Designing an antibody Fv against a plasmid stabilization protein

The target is a plasmid stabilization protein from Candidatus Gottesmanbacteria, possibly a single domain of it: MRIFLSSSYIRAYKRKIRKNSQRAVTIKEKIKVFQTNPTNPILSLHKLKDEKQDVWSFSLERNLRILFVHIPEGVLFIHIGTHDEVY

The starting Fv, numbered sequentially along each chain, is: VH: EVQLVESGGGLVQPGGSLRLSCAASGFTIDDYRIHWVRQAPGKGLEWLGEIVAELDITDYADSVKGRFTISADTSKNTAYLQMNSLRAEDTAVYYCARSKINQIFSYFDYWGQGTLVTVSS VL: DIQMTQSPSSLSASVGDRVTITCRASQDISKWLAWYQQKPGKAPKLLIYSASSLQSGVPSRFSGSGSGTDFTLTISSLQPEDFATYYCQQYRTLPYTFGQGTKVEIK

In silico complex, binder last:
């Protein structure tokens, strides 16, 4: 599964790891789990309710998630943050 | 100003190992995919693999999967190609190149000068 | 994997000639094709991306056309610095694949 990153994801990611090198390590580890098996229970993968577009999320930490959409070439990461930050 | 410089090429025996470096300047590798492409003497170009350095996301061509490993050190703005179990057919000039991380369909806008790897007994 | 086939493998031409090189993909790649120029002992240099878009700094005598499976690179008036090998490359799907190259030589 090939992973693509939106500009909006990249900006949010850089803010989330600022002065937090351990978080960057945690994110890399969870992305590797996602690549190997996106349905691994530790990721709590689910589709977001009430989205007109099929947006999915998986867990990085207790209150940090990646949002993505499926595209023909793989998956596109569109956001990273708490659920409230998406709103 | 944008520059990629490969290093670490040389003569190595079959079965041996070699590590190549791709040092970037004029841009940060965080915002790009870094690719490795090789060219055997008098032959065409073969894509070997890529890395998204910031997230350690890699993809490989089947011809090198399991033998070659791409890595990166964003603090040194450098990508690496670890080549193991080398064979005579791995003899080539090895290039690194970049593509934009946020494009689904992306081409190689800058290439390094290449470093020669010779695998010979 | 998508195979890329270039024609001709080599050609001889004079300064001022119009040169046409073709590239055929084994599958539909839409417009996701690049052209590179490579001189002996040098790295490839991007000329054309998205089949027909001219890279910044590349002379306007270079043009590309095509979509789907059939693509063409044209040099409208060959210059001394254009003697080189030209490669097409698809970037629609992994693995990225290149044509075998077309060597343009001085007549």
């Amino acid at each position: 599964m090939r992973i693509f990153l939106s500009s909006s994801y990249i900006r949010a990611y850089k803010r989330k790891i600022r002065k937090n090198s351990q978080r960057a390590v945690t994110i890399k580890e969870k992305i590797k789990v996602f690549q190997t098996n996106p349905t691994n229970p530790i990721l709590s993968l689910h589709k977001l309710k009430d989205e007109k577009q099929d947006v999915w999320s998986f867990s990085l930490e207790r209150n940090l998630r990646i949002l993505f959409v499926h595209i023909p070439e793989g998956v596109l990461f569109i956001h990273i943050g708490t659920h409230d930050e998406v709103y | 100003e944008v520059q990629l410089v490969e290093s670490g090429g040389g003569l190595v025996q079959p079965g041996g190992s070699l590590r190549l470096s791709c040092a970037a300047s004029g841009f940060t590798i965080d915002d790009y995919r870094i690719h490795w492409v090789r060219q055997a003497p008098g032959k065409g170009l073969e894509w070997l693999g890529e890395i998204v350095a910031e997230l350690d996301i890699t993809d490989y061509a089947d011809s090198v999967k399991g033998r070659f490993t791409i890595s990166a050190d964003t603090s040194k703005n450098t990508a690496y190609l670890q080549m193991n179990s080398l064979r005579a057919e791995d003899t080539a000039v090895y290039y690194c190149a970049r593509s934009k991380i946020n494009q689904i369909f992306s081409y190689f806008d800058y290439w390094g000068q290449g470093t020669l790897v010779t695998v010979s007994s | 994997d998508i195979q890329m086939t270039q024609s001709p493998s080599s050609l001889s031409a004079s300064v001022g000639d119009r040169v046409t090189i073709t590239c055929r993909a084994s599958q539909d790649i839409s417009k996701w094709l690049a052209w590179y120029q490579q001189k002996p002992g040098k790295a490839p240099k991007l000329l054309i991306y998205s089949a027909s878009s001219l890279q910044s700094g590349v002379p306007s005598r270079f043009s590309g056309s095509g979509s789907g499976t059939d693509f063409t690179l044209t040099i409208s008036s060959l210059q001394p610095e254009d003697f080189a090998t030209y490669y097409c490359q698809q970037y629609r799907t992994l693995p990225y694949t290149f044509g075998q190259g077309t060597k343009v030589e001085i007549k």

All structures and binding outcomes here are computed predictions, with no measured affinities behind them.

The first mutant combines VH Glu54Leu and Ile57Val in CDR-H2, and predicted binding is greatly improved. VH Leu54 gives up the glutamate's hydrogen bond to target Tyr13 but still lies against that helix residue. The smaller VH Val57 keeps target Ile3 and trades Ile31 for Gln35, while VH Leu55 gains target Phe77. Removing a charge and some bulk may help the loop settle on this hydrophobic patch. This becomes the working design.

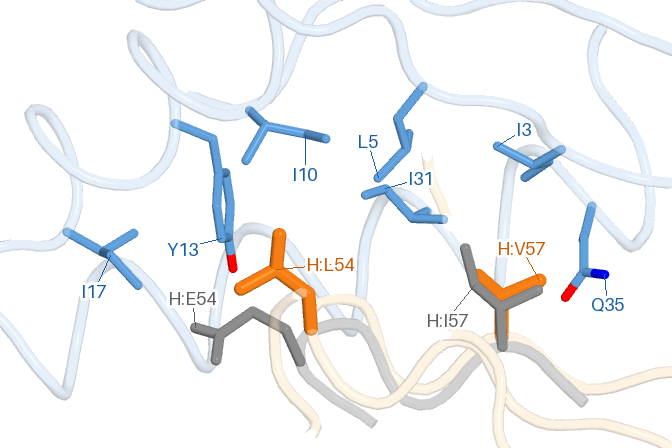
VH Glu54Leu and Ile57Val near target Tyr13, Ile3, Ile31 and Gln35, with old side chains gray, new ones orange and target residues blue. Here and below, any dashes link polar atoms that lie close in one sampled model; only those that persist from model to model count as bonds in the text.

With VH Ala53Gly and VL Leu94Phe, the modelled interaction gets much weaker. VH Gly53 grazes target Lys28, where alanine had no steady contact, and VL Phe94 rests against target Arg2 as leucine did. These contacts do not explain the loss. Both mutations are dropped.

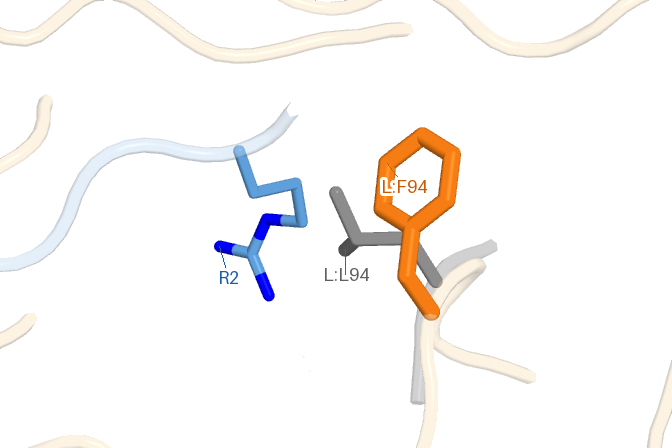
VL Leu94Phe beside target Arg2.

VH Leu54Lys and Asp56Arg, together with VL Arg92Leu and Tyr96His, make predicted affinity far lower. The mutant cannot be placed reliably, so only the old contacts are known. VH positions 54 and 56 touched target Tyr13 and Lys28, VL Arg92 paired with target Glu73, and VL Tyr96 hydrogen-bonded to target Arg2. Positive charges facing lysine-rich helices are one plausible cause. The working design stays.

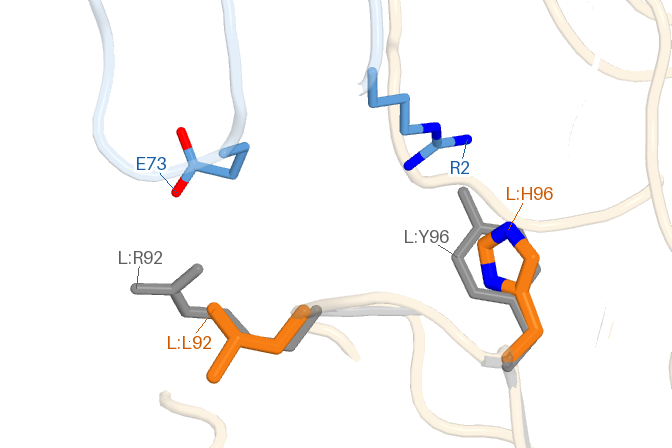
VL Arg92Leu and Tyr96His, overlaid on the earlier pose, with target Glu73 and Arg2.

Pairing VH Leu54Glu with Asn102Asp is predicted to be very harmful, and the binding mode is uncertain. One mutation returns a charge beside target Tyr13, and the other replaces the amide that hydrogen-bonded to target Ser7. Either could be responsible, and the pair is discarded.

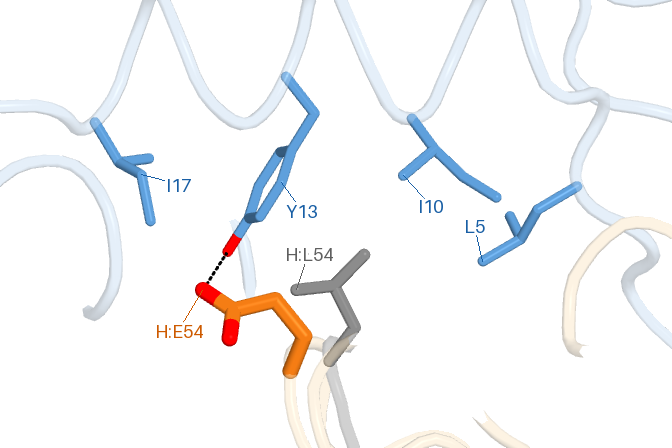
VH Leu54Glu among target Leu5, Ile10, Tyr13 and Ile17.

The mutant carrying VH Ile101Leu, VH Phe108Leu and VL Arg92Lys ranks higher. In CDR-H3, VH Leu101 touches target Ile10 as well as Leu5, perhaps because its different branching suits these aliphatic neighbours. VH position 108 has no steady contact before or after. VL Lys92 only brushes target Glu73, so the arginine's salt bridge appears dispensable, and VL Tyr96 now leans against target Arg2. All three mutations are carried forward.

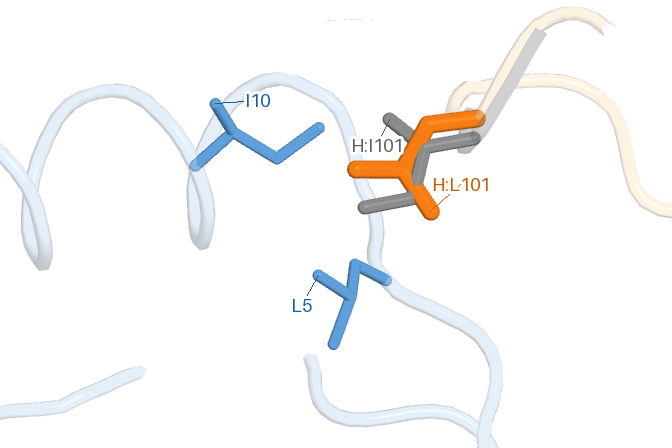
VH Ile101Leu with target Leu5 and Ile10.

Next come VH Thr28Ser, Leu54Ser, Asn102Asp and Tyr107Pro, and predicted binding is improved. VH Ser54 still meets target Tyr13, so a large hydrophobe is not required there. VH Asp102 sits against target Ser7, which the asparagine had come to touch only lightly. VH positions 28 and 107 make no steady contact.

Nearby, VH Leu55 shifts from target Leu5 and Tyr13 toward Ile3, VH Arg33 settles against target Arg2, and VH Asp56 loses a salt bridge to target Lys28. No single mutation can take the credit, but Asn102Asp is evidently tolerated, which casts suspicion on VH Glu54 in their earlier pairing. This mutant is the new working design.

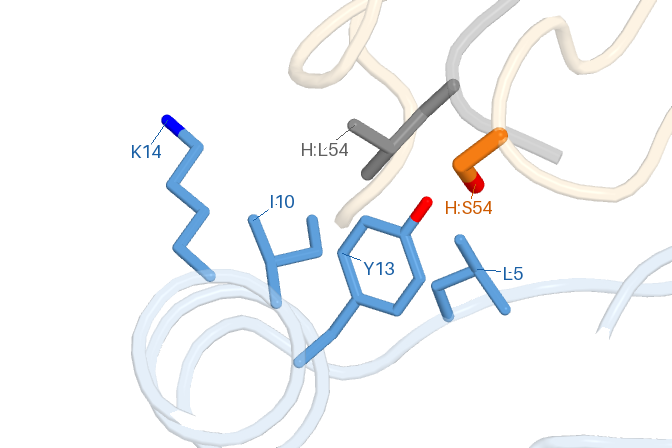
VH Leu54Ser with target Leu5, Ile10, Tyr13 and Lys14.

Predicted affinity is much lower with VH Asp56Thr, Asp102Glu and Phe105Leu plus VL Leu94Trp. No dependable complex emerges. Threonine cannot reproduce the salt bridge from VH Asp56 to target Lys32, and the other mutations resize side chains that lay against target Ser7, Glu73 and Arg2. The blame cannot be divided, and none is kept.

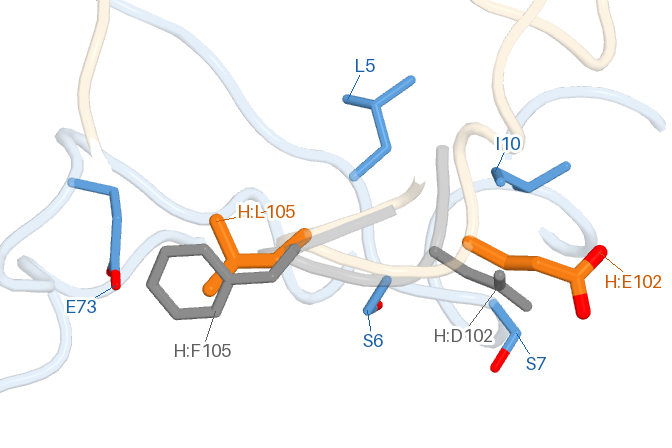
VH Asp102Glu and Phe105Leu near target Ser7 and Glu73.

VH Leu101Val with VL Leu94Asp gives a weaker modelled interaction. VH Val101 retains target Leu5, but VL Asp94 scarcely reaches target Arg2, despite their opposite charges. VH Arg33 also stops resting against target Arg2, and VH Asp102 leaves target Ser7. The shorter side chains may fill the interface less well, and both leucines stay.

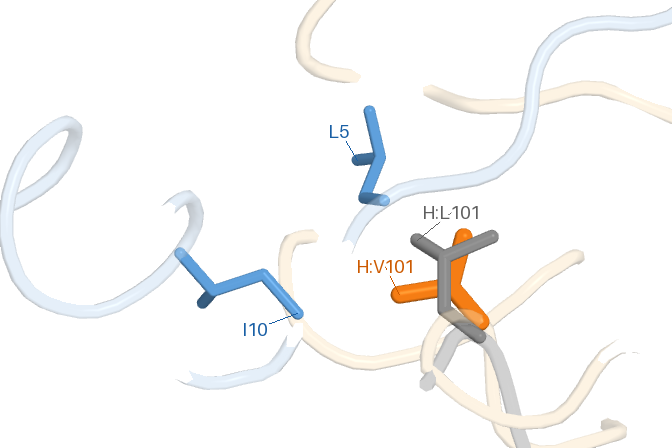
VH Leu101Val beside target Leu5 and Ile10.

Restoring the starting residues through VH Ser54Glu, Val57Ile and Leu101Ile reduces predicted binding. VH Glu54 regains its hydrogen bond to target Tyr13, VH Ile57 swaps target Gln35 for Ile31, and VH Ile101 touches target Ile10 instead of Leu5. VH Leu55 moves from target Ile3 and Phe77 back to Leu5 and Tyr13. New hydrogen bonds, including one from the VH Thr58 backbone to target Gln35, apparently do not repay the altered packing. The reversions are rejected.

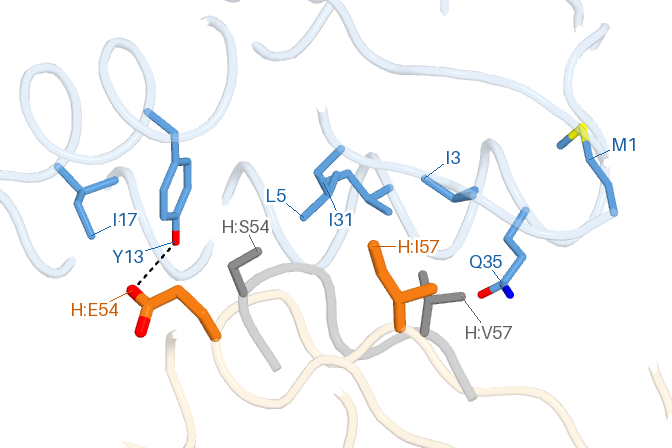
VH Val57Ile and Ser54Glu near target Ile3, Tyr13, Ile31 and Gln35.

A mutant with VH Arg33Phe, Leu55Gln, Asp102Glu and Phe105Arg ranks far lower, and its pose shifts. VH Phe33 touches target Phe4 but lacks the arginine's hydrogen bond to the target Ile3 backbone. VH Gln55 leaves target Ile3 and Phe77 and hydrogen-bonds to Tyr9. VH Glu102 only skims target Leu5 and Ser7, while VH Arg105 forms a salt bridge with target Glu73. The new polar contacts probably cannot replace the lost hold on the target's strands. The working design is retained.

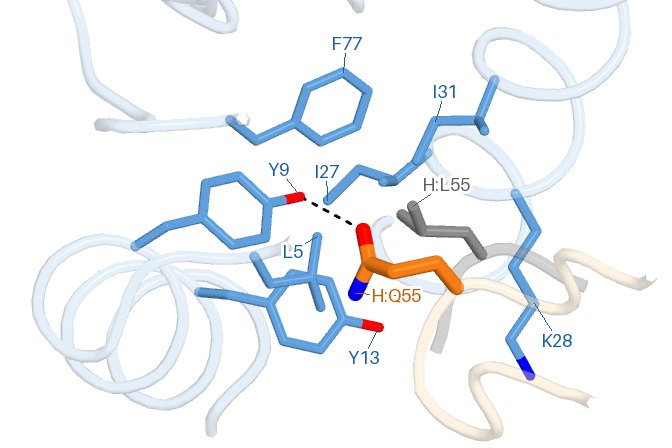
VH Leu55Gln among target Leu5, Tyr9, Ile31 and Phe77.

When VH Asp31Gln is joined by Ile104Met, predicted binding is sharply reduced. In CDR-H1, the neutral VH Gln31 still touches target Lys14 but cannot form the aspartate's salt bridge. VH Met104 keeps target Phe4 and Ile71 and loses Glu73, and VH Leu55 slips off target Ile3. Both lost charge pairing and a looser fit could contribute. Neither mutation is adopted.

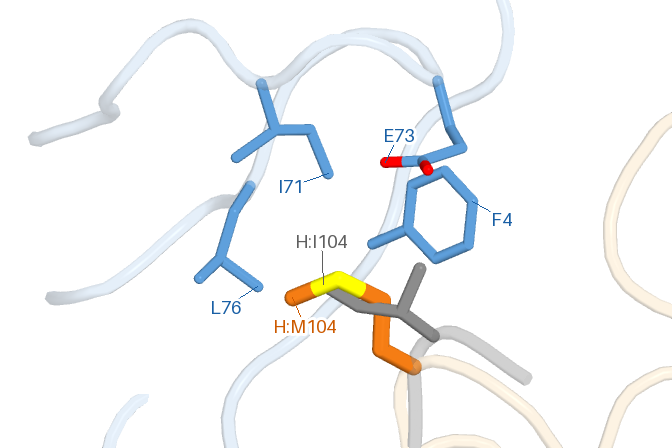
VH Ile104Met with target Phe4, Ile71 and Glu73.

The combination of VH Ser54Glu, Val57Ile and Asp102Asn with VL Lys92Arg is predicted to be strongly harmful. The hydrogen bond from VH Glu54 to target Tyr13 returns, as does the salt bridge from VL Arg92 to target Glu73, but VH Asn102 has only a faint hold on target Ser7. With VH Ile57 against target Ile31, VH Leu55 again abandons target Ile3 and Phe77. This repetition suggests that positions 54 and 57 steer the leucine between them. The mutant is set aside.

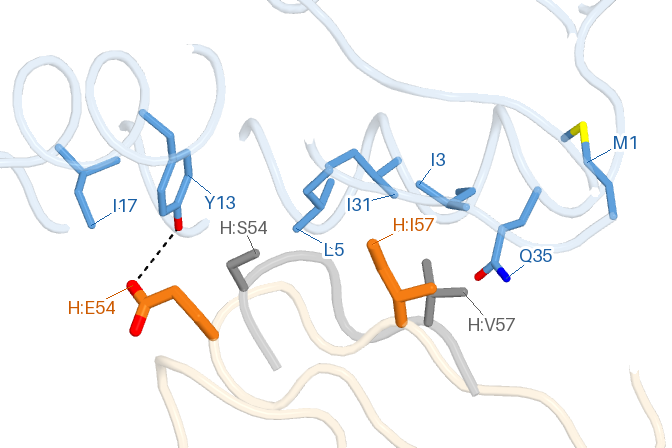
VH Val57Ile and Ser54Glu with target Ile3, Leu5, Tyr13 and Ile31.

For VH Leu55Val, Val57Tyr, Asp59Tyr and Gln103Arg, the modelled interaction gets far weaker. VH Val55 keeps target Ile3, Ile31 and Phe77 and adds a backbone hydrogen bond to Gln35. VH Tyr57 extends to target Met1 and Arg2. VH Tyr59 loses the aspartate's slight contact with target Arg2, and VH position 103 still just grazes target Phe4. The contacts offer no clear explanation, although added positive charge may be unwelcome on this basic target. The mutations are dropped.

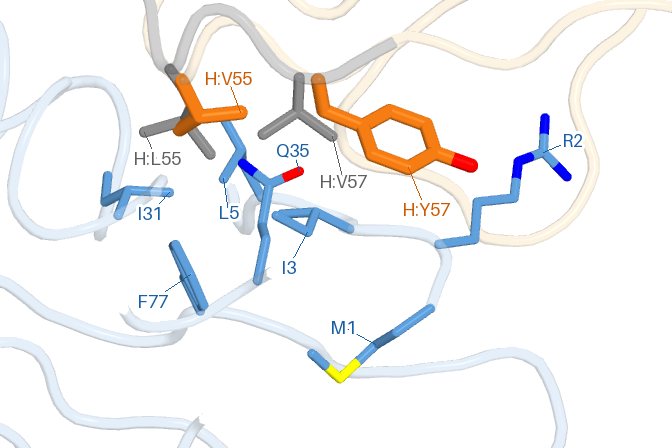
VH Leu55Val and Val57Tyr near target Met1, Arg2, Ile3, Ile31, Gln35 and Phe77.

VH Arg33Lys and Val57Arg together lower predicted affinity greatly. VH Lys33 remains near the like charge of target Arg2 but loses the hydrogen bond to the Ile3 backbone. VH Arg57 gives up target Ile3 and Gln35, hydrogen-bonds to the Met1 backbone and brings more positive charge toward Arg2. VL Tyr96 also loses its hydrogen bond to target Arg2. Repulsion with too little compensation is a likely reading, and the working design stands.

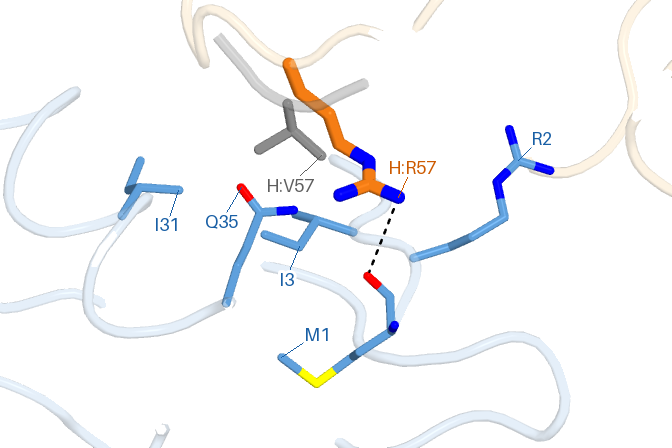
VH Val57Arg beside target Met1, Arg2 and Ile3.

With VH Glu50Leu, VH Ala53His and VL Tyr96Phe, the design ranks much lower, and its placement is unresolved. VH His53 adds bulk where alanine brushed target Lys28. The other mutations remove the carboxylate that paired with target Arg2 and the hydroxyl suited to hydrogen-bonding with it, plausibly leaving that arginine short of polar partners. None is carried forward.

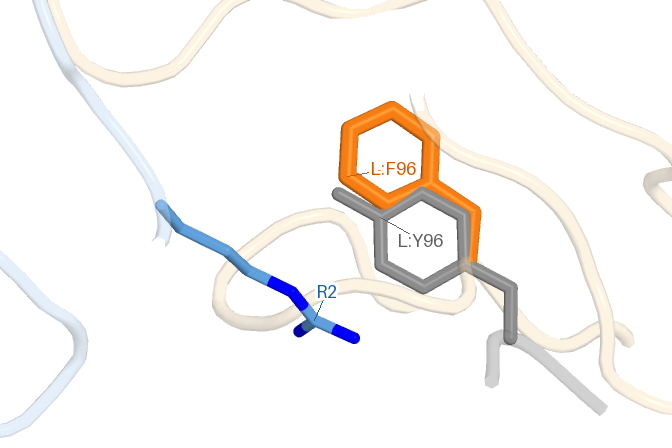
VL Tyr96Phe beside target Arg2.

Predicted binding is reduced by VH Asp30Gln, Val57Tyr and Asp102Tyr. VH Gln30, like the aspartate, only skims the target helix around Tyr13 and Lys14. VH Tyr57 adds target Ile31 and a hydrogen bond to the Met1 backbone, and VH Tyr102 stays against target Ser7. The contacts do not account for the decline, though removing acidic residues may lessen attraction to the basic target. The mutant is not kept.

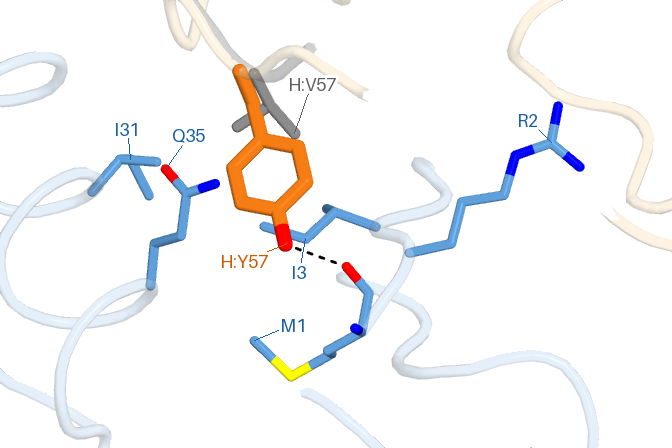
VH Val57Tyr with target Met1, Ile3, Ile31 and Gln35.

The best design overall is therefore the sixth mutant, which ranks far above the start and has a confidently predicted interface. It carries VH Thr28Ser, Glu54Ser, Ile57Val, Ile101Leu, Asn102Asp, Tyr107Pro and Phe108Leu, plus VL Arg92Lys.

Its sequence is: VH: EVQLVESGGGLVQPGGSLRLSCAASGFSIDDYRIHWVRQAPGKGLEWLGEIVASLDVTDYADSVKGRFTISADTSKNTAYLQMNSLRAEDTAVYYCARSKLDQIFSPLDYWGQGTLVTVSS VL: DIQMTQSPSSLSASVGDRVTITCRASQDISKWLAWYQQKPGKAPKLLIYSASSLQSGVPSRFSGSGSGTDFTLTISSLQPEDFATYYCQQYKTLPYTFGQGTKVEIK

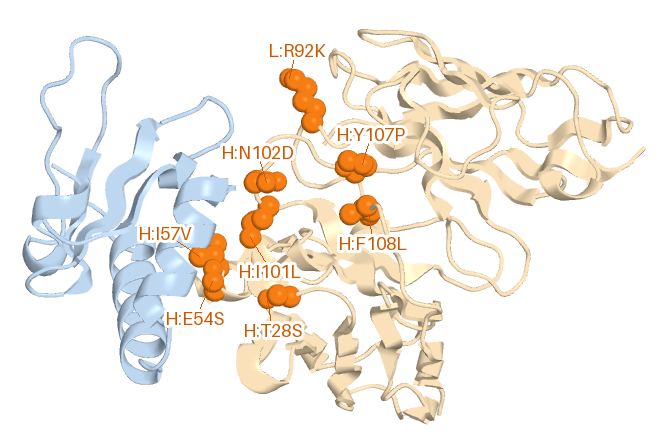
The final complex, with the target pale blue, the binder pale orange and side chains that differ from the start as orange spheres.

Since every mutant combines mutations, the preferences at single positions remain inferences. The predictions favor aliphatic side chains on the target's hydrophobic face: VH Leu55 on Ile3, Ile31 and Phe77, a compact VH Val57 on Ile3 and Gln35, VH Leu101 on Leu5, and VH Ile104 on Phe4 and Ile71. They also favor uncharged serine or leucine at VH 54 beside target Tyr13, aspartate at VH 102 beside target Ser7, and VH Phe105 against target Glu73.

The target's positive charges are best met by acids, with VH Asp31 at Lys14, VH Asp56 at Lys32 and VH Glu50 at Arg2. Around target Arg2, the predictions also favor keeping VL Tyr96 as a hydrogen-bonding partner, VL Leu94 for packing, and VH Arg33, which reaches the target Ile3 backbone despite the neighbouring like charge. They disfavor new positive charges in CDR-H2, glutamate at VH 54, larger residues at VH 57, and trading hydrophobic fit for an extra hydrogen bond or salt bridge.